# Reading replacements in an antibody against a DUF6292 protein

The target is a DUF6292 domain-containing protein from Pseudonocardiaceae.

Target sequence: MTDTLVDDYDTHSRGLRAYVASVAGRLGIGMESCCLDTSRPSQAYIALDERLDQFPGRDLALLWDEGSGWIAALDGHGDDDMVIVSRLYGDVMPDPATVARFVTSLNEMAG

Starting antibody Fv (heavy chain H: and light chain L:, each numbered sequentially): VH: QVQLVQSGAEVKKPGASVKVSCKAFGYTFTSYLIHWVRQAPGQGLEWVGWIIPSDGSANYAQKFQGRVTMTRDTSISTAYMELSRLRSDDTAVYYCARRDNFDLGLDIWGQGTMVTVSS VL: DIQMTQSPSSVSASVGDRVTIACRASESISKSLNWYQQRPGKAPQLLIYAASTLESGVPSRFSGSGSGTDFTLTINSLQPEDFATYYCQQLWSIRTTFGGGTKLEIK

Backbone model:
Amino acid sequence: MTDTLVDDYDTHSRGLRAYVASVAGRLGIGMESCCLDTSRPSQAYIALDERLDQFPGRDLALLWDEGSGWIAALDGHGDDDMVIVSRLYGDVMPDPATVARFVTSLNEMAG
Amino acid sequence: QVQLVQSGAEVKKPGASVKVSCKAFGYTFTSYLIHWVRQAPGQGLEWVGWIIPSDGSANYAQKFQGRVTMTRDTSISTAYMELSRLRSDDTAVYYCARRDNFDLGLDIWGQGTMVTVSS
Amino acid sequence: DIQMTQSPSSVSASVGDRVTIACRASESISKSLNWYQQRPGKAPQLLIYAASTLESGVPSRFSGSGSGTDFTLTINSLQPEDFATYYCQQLWSIRTTFGGGTKLEIK
């Protein structure tokens, strides 16, 4: 019984890591470009390889939040320097292919 | 009170440039995007671009790329839009609008600036 | 850029009527769609975000629906103050775009 709470948390953490790895893998991105926080509420960050020419001082990133799902953002320097550019509405944990289409559709070069 | 106040109406000849200002009141100017949207007489809304006030970087609609420049002066909480090589079909009301960070909607709009381009 | 097509371009209706306005995207935008109301001589005002969520202070007679490419704005029991032009806006791509507008005229 005491191991049930620890196993439940470990199962959650492993499940989230596997999901983020699947999304990153679909995007062609290694886990070294990802950061996970498996506490509650859980969060994830994926640094995308792609940069938008008009924002040379910012990196394109995906953020995931357990309560609200995926967003795409331009990450700058310093504190609170994050600009949300789009939200992926619907399921909080959609299929990795859906997240990949979301990323492709953001980019003017993908259109 | 949160508001955006724009500069006054402009009359220009074809080939000239215009620079419209948009001053923010009642909120932290650098915490929200500023969009520019125009509306020709009797026509719909047309997105021109947006600027990140904290670092001055901007994104423009393809139609305006190369003719529009968006800037800001954070010391006076003011955004600017400059449109060059004006033509008669640039005649429009030009709005600035603040983008909310949560719903990504344009929740506060300036009163609009009429720019008339005539020969 | 993603093209947004609104229909009809105008509609004439009576107070109390139910009016439906359509917006179609040239590619899937999920629920990344906002609706704006513009009364004559005024700047636009945000009405609905995320396709179906009412902005604070918007009367419940307004509703939005849709996902993907096809979206609707519905006004149940039309009121005199609803005479305006309505615009959809996609926010799926970094280069946001507006629909052409639907002008609602009250008889």

Every structure and effect described here is a computer prediction, with no binding measurements behind it.

## 1. H:L33P

The starting design is the first reference, and its H:L33, in CDR-H1, rests against target V83. What does proline do here?

Predicted affinity is far lower, and the mutant cannot be placed reliably on the target. Proline restricts the backbone and removes its amide hydrogen, which may distort the loop.

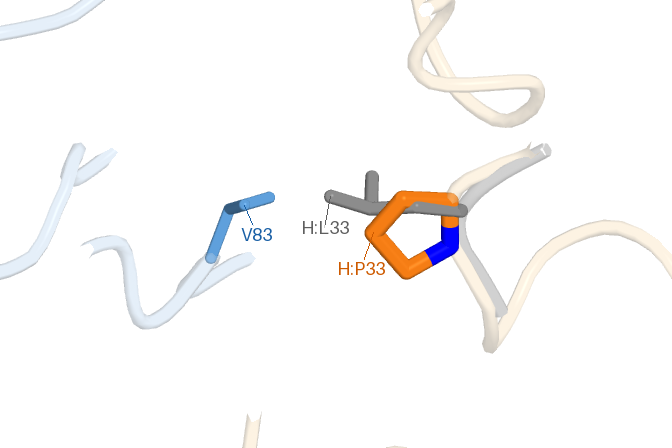
H:L33P near target V83, overlaid on the reference pose, with the old side chain gray, the new one orange and the target blue. The close-ups each come from a single predicted structure, whose polar contacts are dashed; the discussion ignores those that don't recur across predictions.

## 2. L:S32N

In CDR-L1, L:S32 hydrogen-bonds to the backbone of target R87 and touches Y89. How does asparagine compare?

Computed binding goes up, and this mutant becomes the reference. Both contacts persist, while new hydrogen bonds join the H:D103 backbone to target Y89 and L:S28 to target R101. The longer polar side chain may settle the neighboring loops against the target.

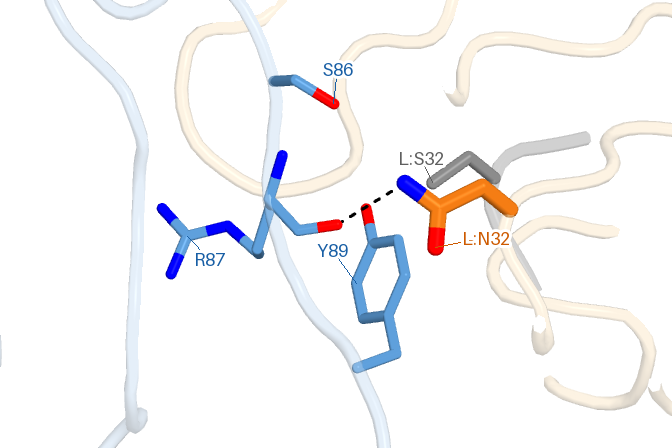
L:S32N with target S86, R87 and Y89.

## 3. H:I52L

H:I52, in CDR-H2, lies against target F55 and V83. What follows from switching to its isomer, leucine?

The replacement is predicted to be very harmful, and no dependable pose emerges. Since both residues are similarly hydrophobic, shape probably matters, particularly isoleucine's branch next to the backbone.

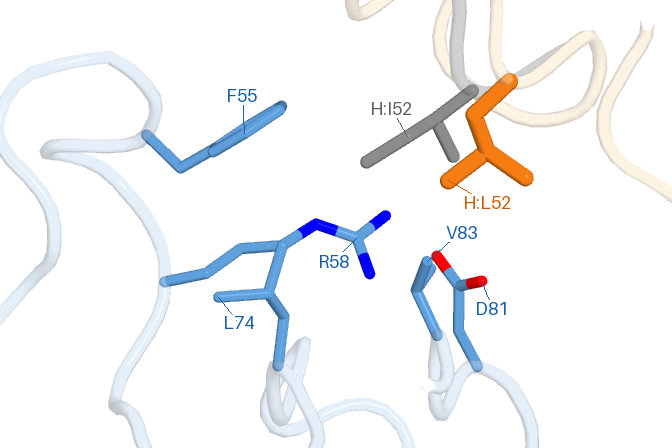
H:I52L with target F55, R58 and V83.

## 4. L:S28Q and L:I94G

L:S28 in CDR-L1 hydrogen-bonds to target R101, and L:I94 in CDR-L3 contacts target V85 and M109. How do glutamine and glycine fare?

Predicted affinity is lower. L:Q28 finds no stable partner, and L:G94 only grazes target M109. CDR-L1 gains hydrogen bonds to the target Y89 backbone, but heavy-chain packing on V83, V85 and F55 is reduced. Either the missing R101 bond or the lost hydrophobic bulk could be responsible.

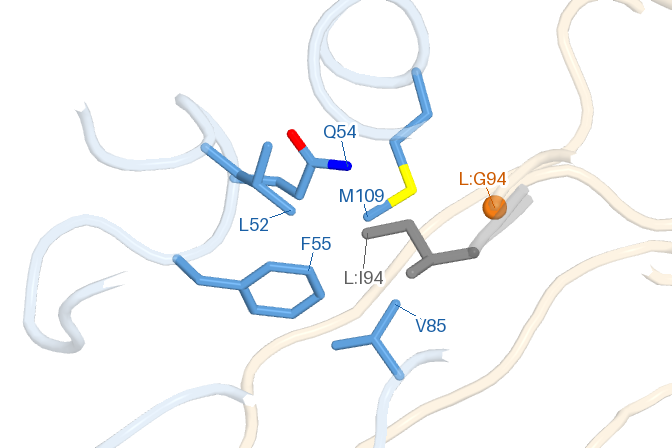
L:I94G with target L52, V85 and M109.

## 5. H:F102T, L:N32L and L:W92Y

The H:F102 backbone, in CDR-H3, and L:N32 both hydrogen-bond to target R87. L:W92, in CDR-L3, bonds to target S86 and S105 and lies against target L88, R101 and F102. What happens when all three change?

Computed binding goes down sharply, leaving the pose uncertain. Leucine lacks asparagine's polar group and tyrosine covers less surface than tryptophan, but no single cause can be separated out.

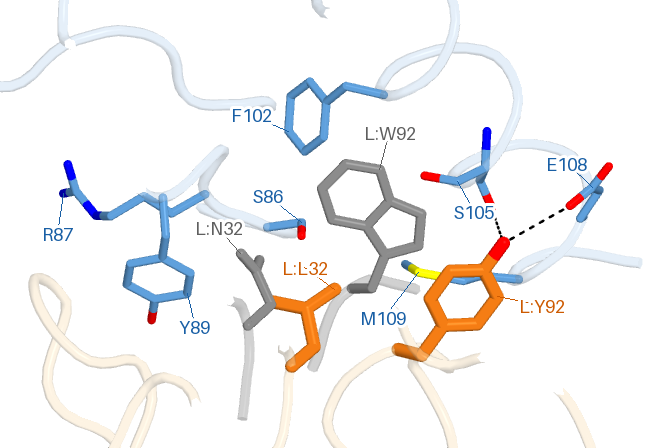
L:W92Y and L:N32L with target R87, Y89, F102 and S105.

## 6. H:I52E, H:N59D and L:L91Y

H:I52 touches target F55 and V83, its CDR-H2 neighbor H:N59 meets Q54 and F55, and the L:L91 backbone in CDR-L3 bonds to target S86. What do two acids and a tyrosine bring?

Predicted affinity is much lower. The antibody adopts a different pose, with neither acid in steady contact and L:Y91 merely brushing target V83, I84 and R87. Placing charge against a hydrophobic patch is one plausible cause.

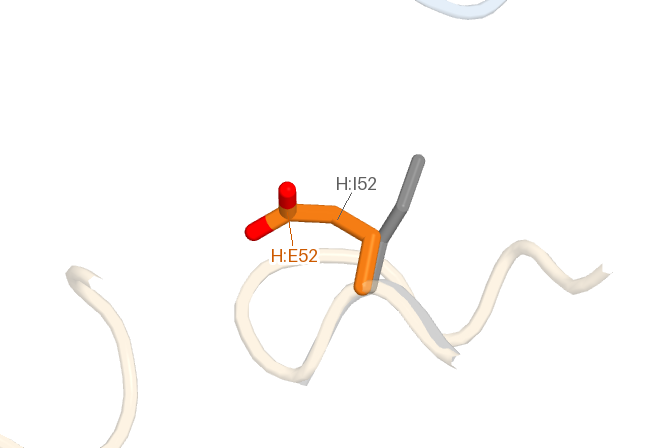
H:I52E, with the old binder overlaid on the new pose and no target residue close enough to draw.

## 7. L:N32F and L:W92N

L:N32 engages target R87 and Y89, while L:W92 spans target L88 and the helix bearing S105. What if the first becomes aromatic and the second small and polar?

This pair is predicted to be strongly harmful. With no trustworthy pose, new contacts cannot be read, but the site may need a polar group at L:32, a broad ring at L:92, or both.

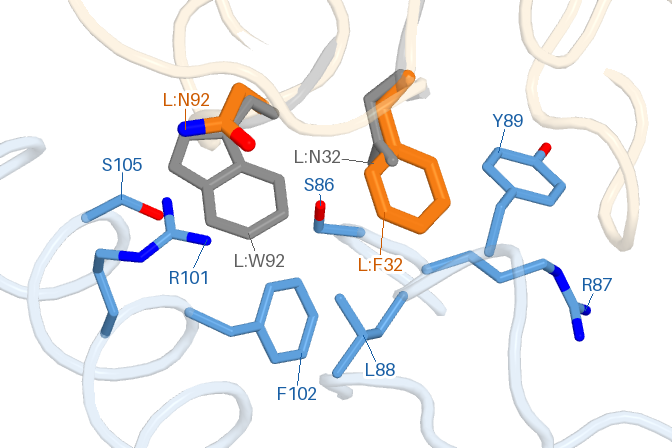
L:W92N and L:N32F, overlaid on the reference pose, with target R87, L88, Y89 and S105.

## 8. H:N59Y and H:G105A

H:N59 hydrogen-bonds to target Q54 and touches F55, whereas H:G105 in CDR-H3 has no lasting target contact. What comes of enlarging both?

Predicted affinity is higher, and both replacements enter the reference. H:Y59 lies against target L52, Q54 and P56 and hydrogen-bonds to D53, although H:W50 and H:I52 leave target F55. The ring's wider reach is a likely contributor, but alanine could also help by stiffening its loop.

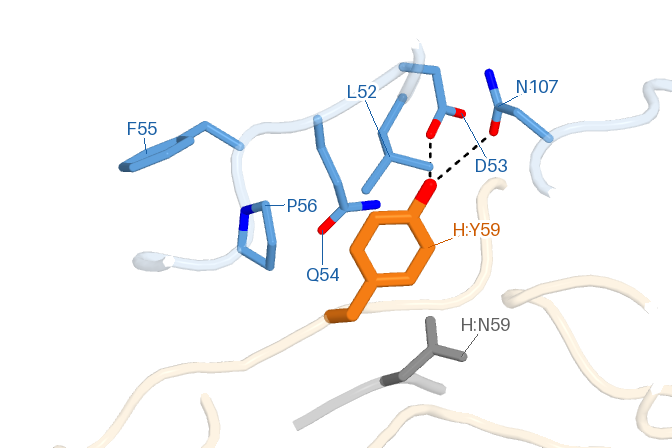
H:N59Y with target L52, D53, Q54 and P56.

## 9. H:I52H

H:I52 now sits against target R58 and V83. How does histidine perform in its place?

Computed binding goes down steeply. H:H52 keeps target V83 but loses R58, and H:S57 also parts from R58. A flat, polar ring probably fits this spot less well than a branched hydrocarbon.

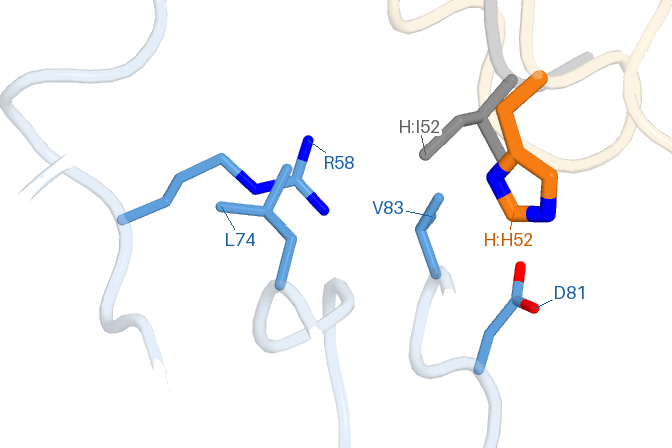
H:I52H with target R58, L74, D81 and V83.

## 10. H:A58T and L:R95T

H:A58 in CDR-H2 shares a backbone hydrogen bond with target P56. L:R95 in CDR-L3 forms a salt bridge with target D53 and bonds to the E108 backbone. What does threonine do at both positions?

The mutant has far lower predicted affinity. H:T58 only skims target Q54 and F55, and L:T95 hardly reaches E108. Rearranged CDR-H2 contacts may contribute, so the result does not establish that the salt bridge is needed.

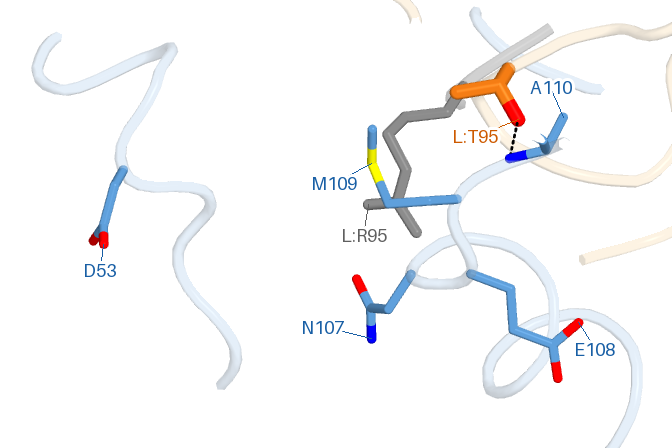
L:R95T with target D53, E108 and A110.

## 11. H:F102L, L:S30V and L:R95S

H:F102 bonds to target R87 through its own backbone, L:S30 in CDR-L1 grazes target Y89, and L:R95 engages target D53 and E108. How does this combination fare?

It is predicted to be helpful and becomes the reference. H:L102 keeps the backbone bond, L:V30 settles against target L88, and L:S95 only brushes E108 and A110. H:W50 also returns to target F55 and V85. The new hydrophobic packing may outweigh the lost salt bridge, though no replacement can be credited alone.

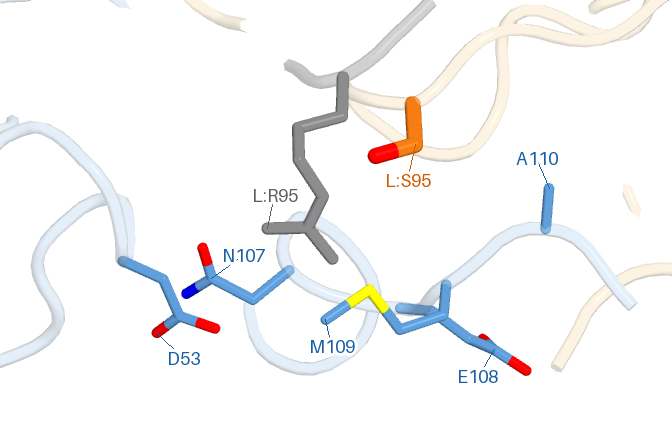
L:R95S with target D53, E108 and A110.

## 12. H:D55R

In CDR-H2, H:D55 forms a salt bridge with target R58. What is the effect of reversing its charge?

Computed binding goes down. H:R55 bonds to the backbones of target L74 and D81 and touches V83, but it sits close to positively charged R58. Exchanging attraction for repulsion probably costs more than those contacts return.

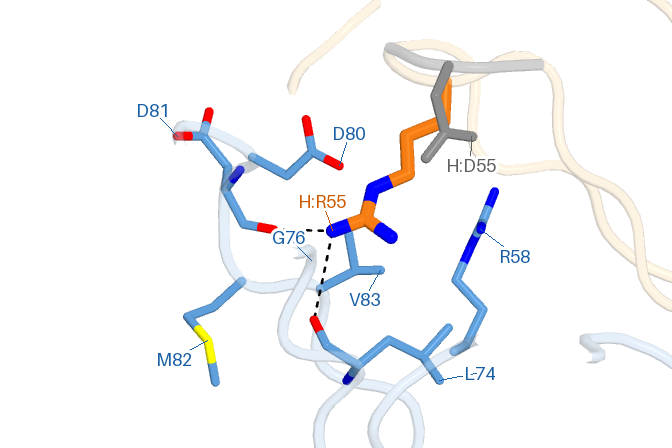
H:D55R with target R58, L74, D81 and V83.

## 13. H:I52W, L:S28H and L:S95N

H:I52 touches target V83, L:S28 hydrogen-bonds to target R101, and L:S95 just reaches E108 and A110. What happens with larger side chains at all three?

Predicted affinity is much lower. Yet H:W52 keeps target V83 and bonds to D81, L:H28 retains the R101 bonds, and L:N95 bonds to the E108 backbone. These contacts do not explain the drop. Tryptophan may crowd CDR-H2, where H:Y59 loses target L52 and N107.

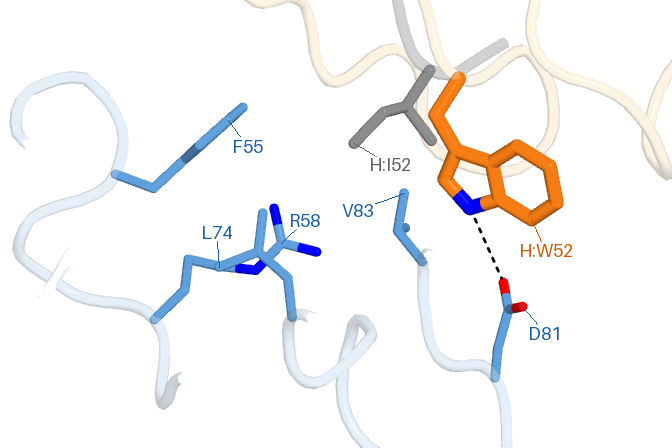
H:I52W with target F55, R58, D81 and V83.

## 14. H:S57T, H:Y59L and L:W92F

In CDR-H2, H:S57 and H:Y59 both touch target F55 and hydrogen-bond to R58 and N107, respectively. L:W92 bonds to target S105 amid broad packing. How do these less polar replacements compare?

Together they are predicted to be very harmful. H:T57 and H:L59 still meet target F55, and L:F92 preserves the packing and adds a backbone bond to S86. The bonds to target R58, N107 and S105 disappear, however, suggesting that packing alone is insufficient.

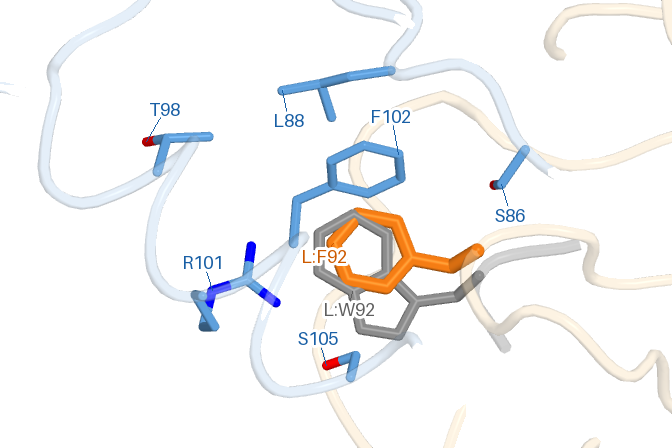
L:W92F with target L88, R101, F102 and S105.

## 15. L:S28T and L:V30T

L:S28 bonds to target R101 through both backbone and side chain, and L:V30 rests on target L88. What does a pair of threonines change?

Computed binding goes down by a wide margin. L:T28 has no persistent contact, and L:T30 only skims target R87, L88 and Y89. Branching may upset the hydrogen-bond geometry at L:28, or a hydroxyl at L:30 may suit the leucine surface poorly.

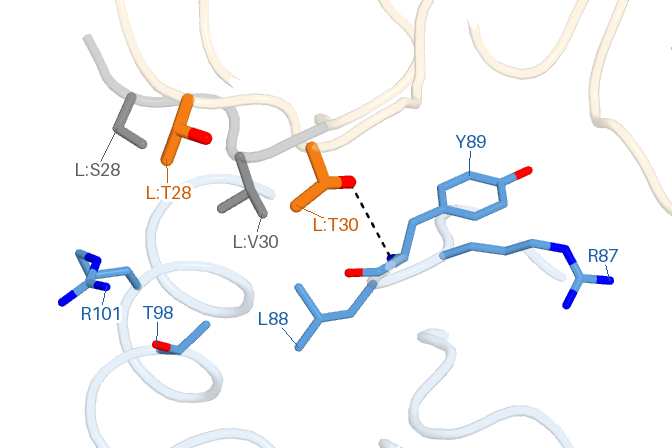
L:V30T and L:S28T with target L88, Y89 and R101.

## 16. H:L33P and H:S57L

H:L33 now makes only glancing contact with target V83, while H:S57 touches F55 and bonds to R58. How do proline and leucine fare in this setting?

Predicted affinity is far lower. The pose shifts, with H:P33 still grazing target V83 and H:L57 lying against F55, P56 and R58 without serine's hydrogen bond. Proline is a likely culprit given mutant 1, although leucine may add to the loss.

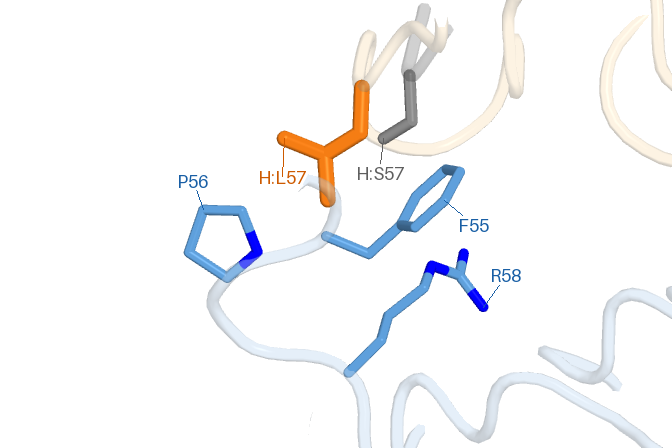
H:S57L with target F55, P56 and R58.

## What the predictions favor

Mutant 11 is the best design, with a confidently modelled interface and far higher predicted affinity than the start. It carries H:N59Y, H:F102L, H:G105A, L:S30V, L:S32N and L:R95S, of which only L:S32N is tested alone.

Final sequence: VH: QVQLVQSGAEVKKPGASVKVSCKAFGYTFTSYLIHWVRQAPGQGLEWVGWIIPSDGSAYYAQKFQGRVTMTRDTSISTAYMELSRLRSDDTAVYYCARRDNLDLALDIWGQGTMVTVSS VL: DIQMTQSPSSVSASVGDRVTIACRASESIVKNLNWYQQRPGKAPQLLIYAASTLESGVPSRFSGSGSGTDFTLTINSLQPEDFATYYCQQLWSISTTFGGGTKLEIK

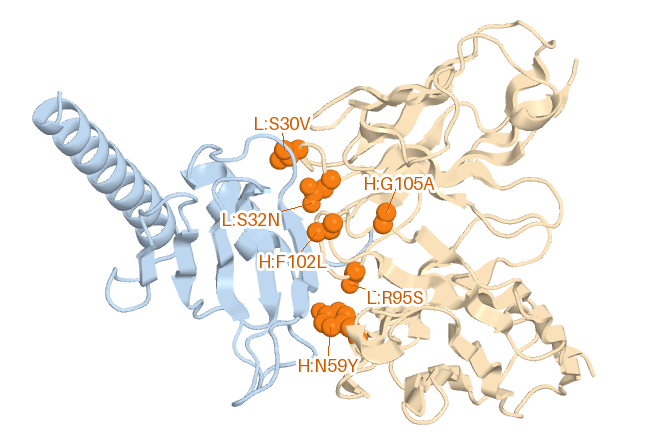
The final complex, with the target pale blue, the binder pale orange and side chains that differ from the start as orange spheres.

On the heavy chain, the predictions favor hydrophobic cover for target F55, V83 and V85 from H:W50 and H:I52. Around it, they favor an acid at H:55 and a small hydroxyl side chain at H:57 facing target R58, plus a tyrosine at H:59 that both packs and hydrogen-bonds. CDR-H3 holds target R87 and Y89 with backbone bonds, and either phenylalanine or leucine serves at H:102.

On the light chain, they favor asparagine at L:32 for the backbone of target R87 and Y89, serine at L:28 for R101, and valine at L:30 for L88. Tryptophan at L:92 and isoleucine at L:94 supply hydrophobic bulk between the target's strand and helix.

The clearest things to avoid are proline at H:33, positive charge at H:55 and replacement of H:I52, even by leucine. Less directly, the combined mutants argue against shrinking L:W92 or L:I94, or trading hydrogen bonds at H:57 and H:59 for packing alone.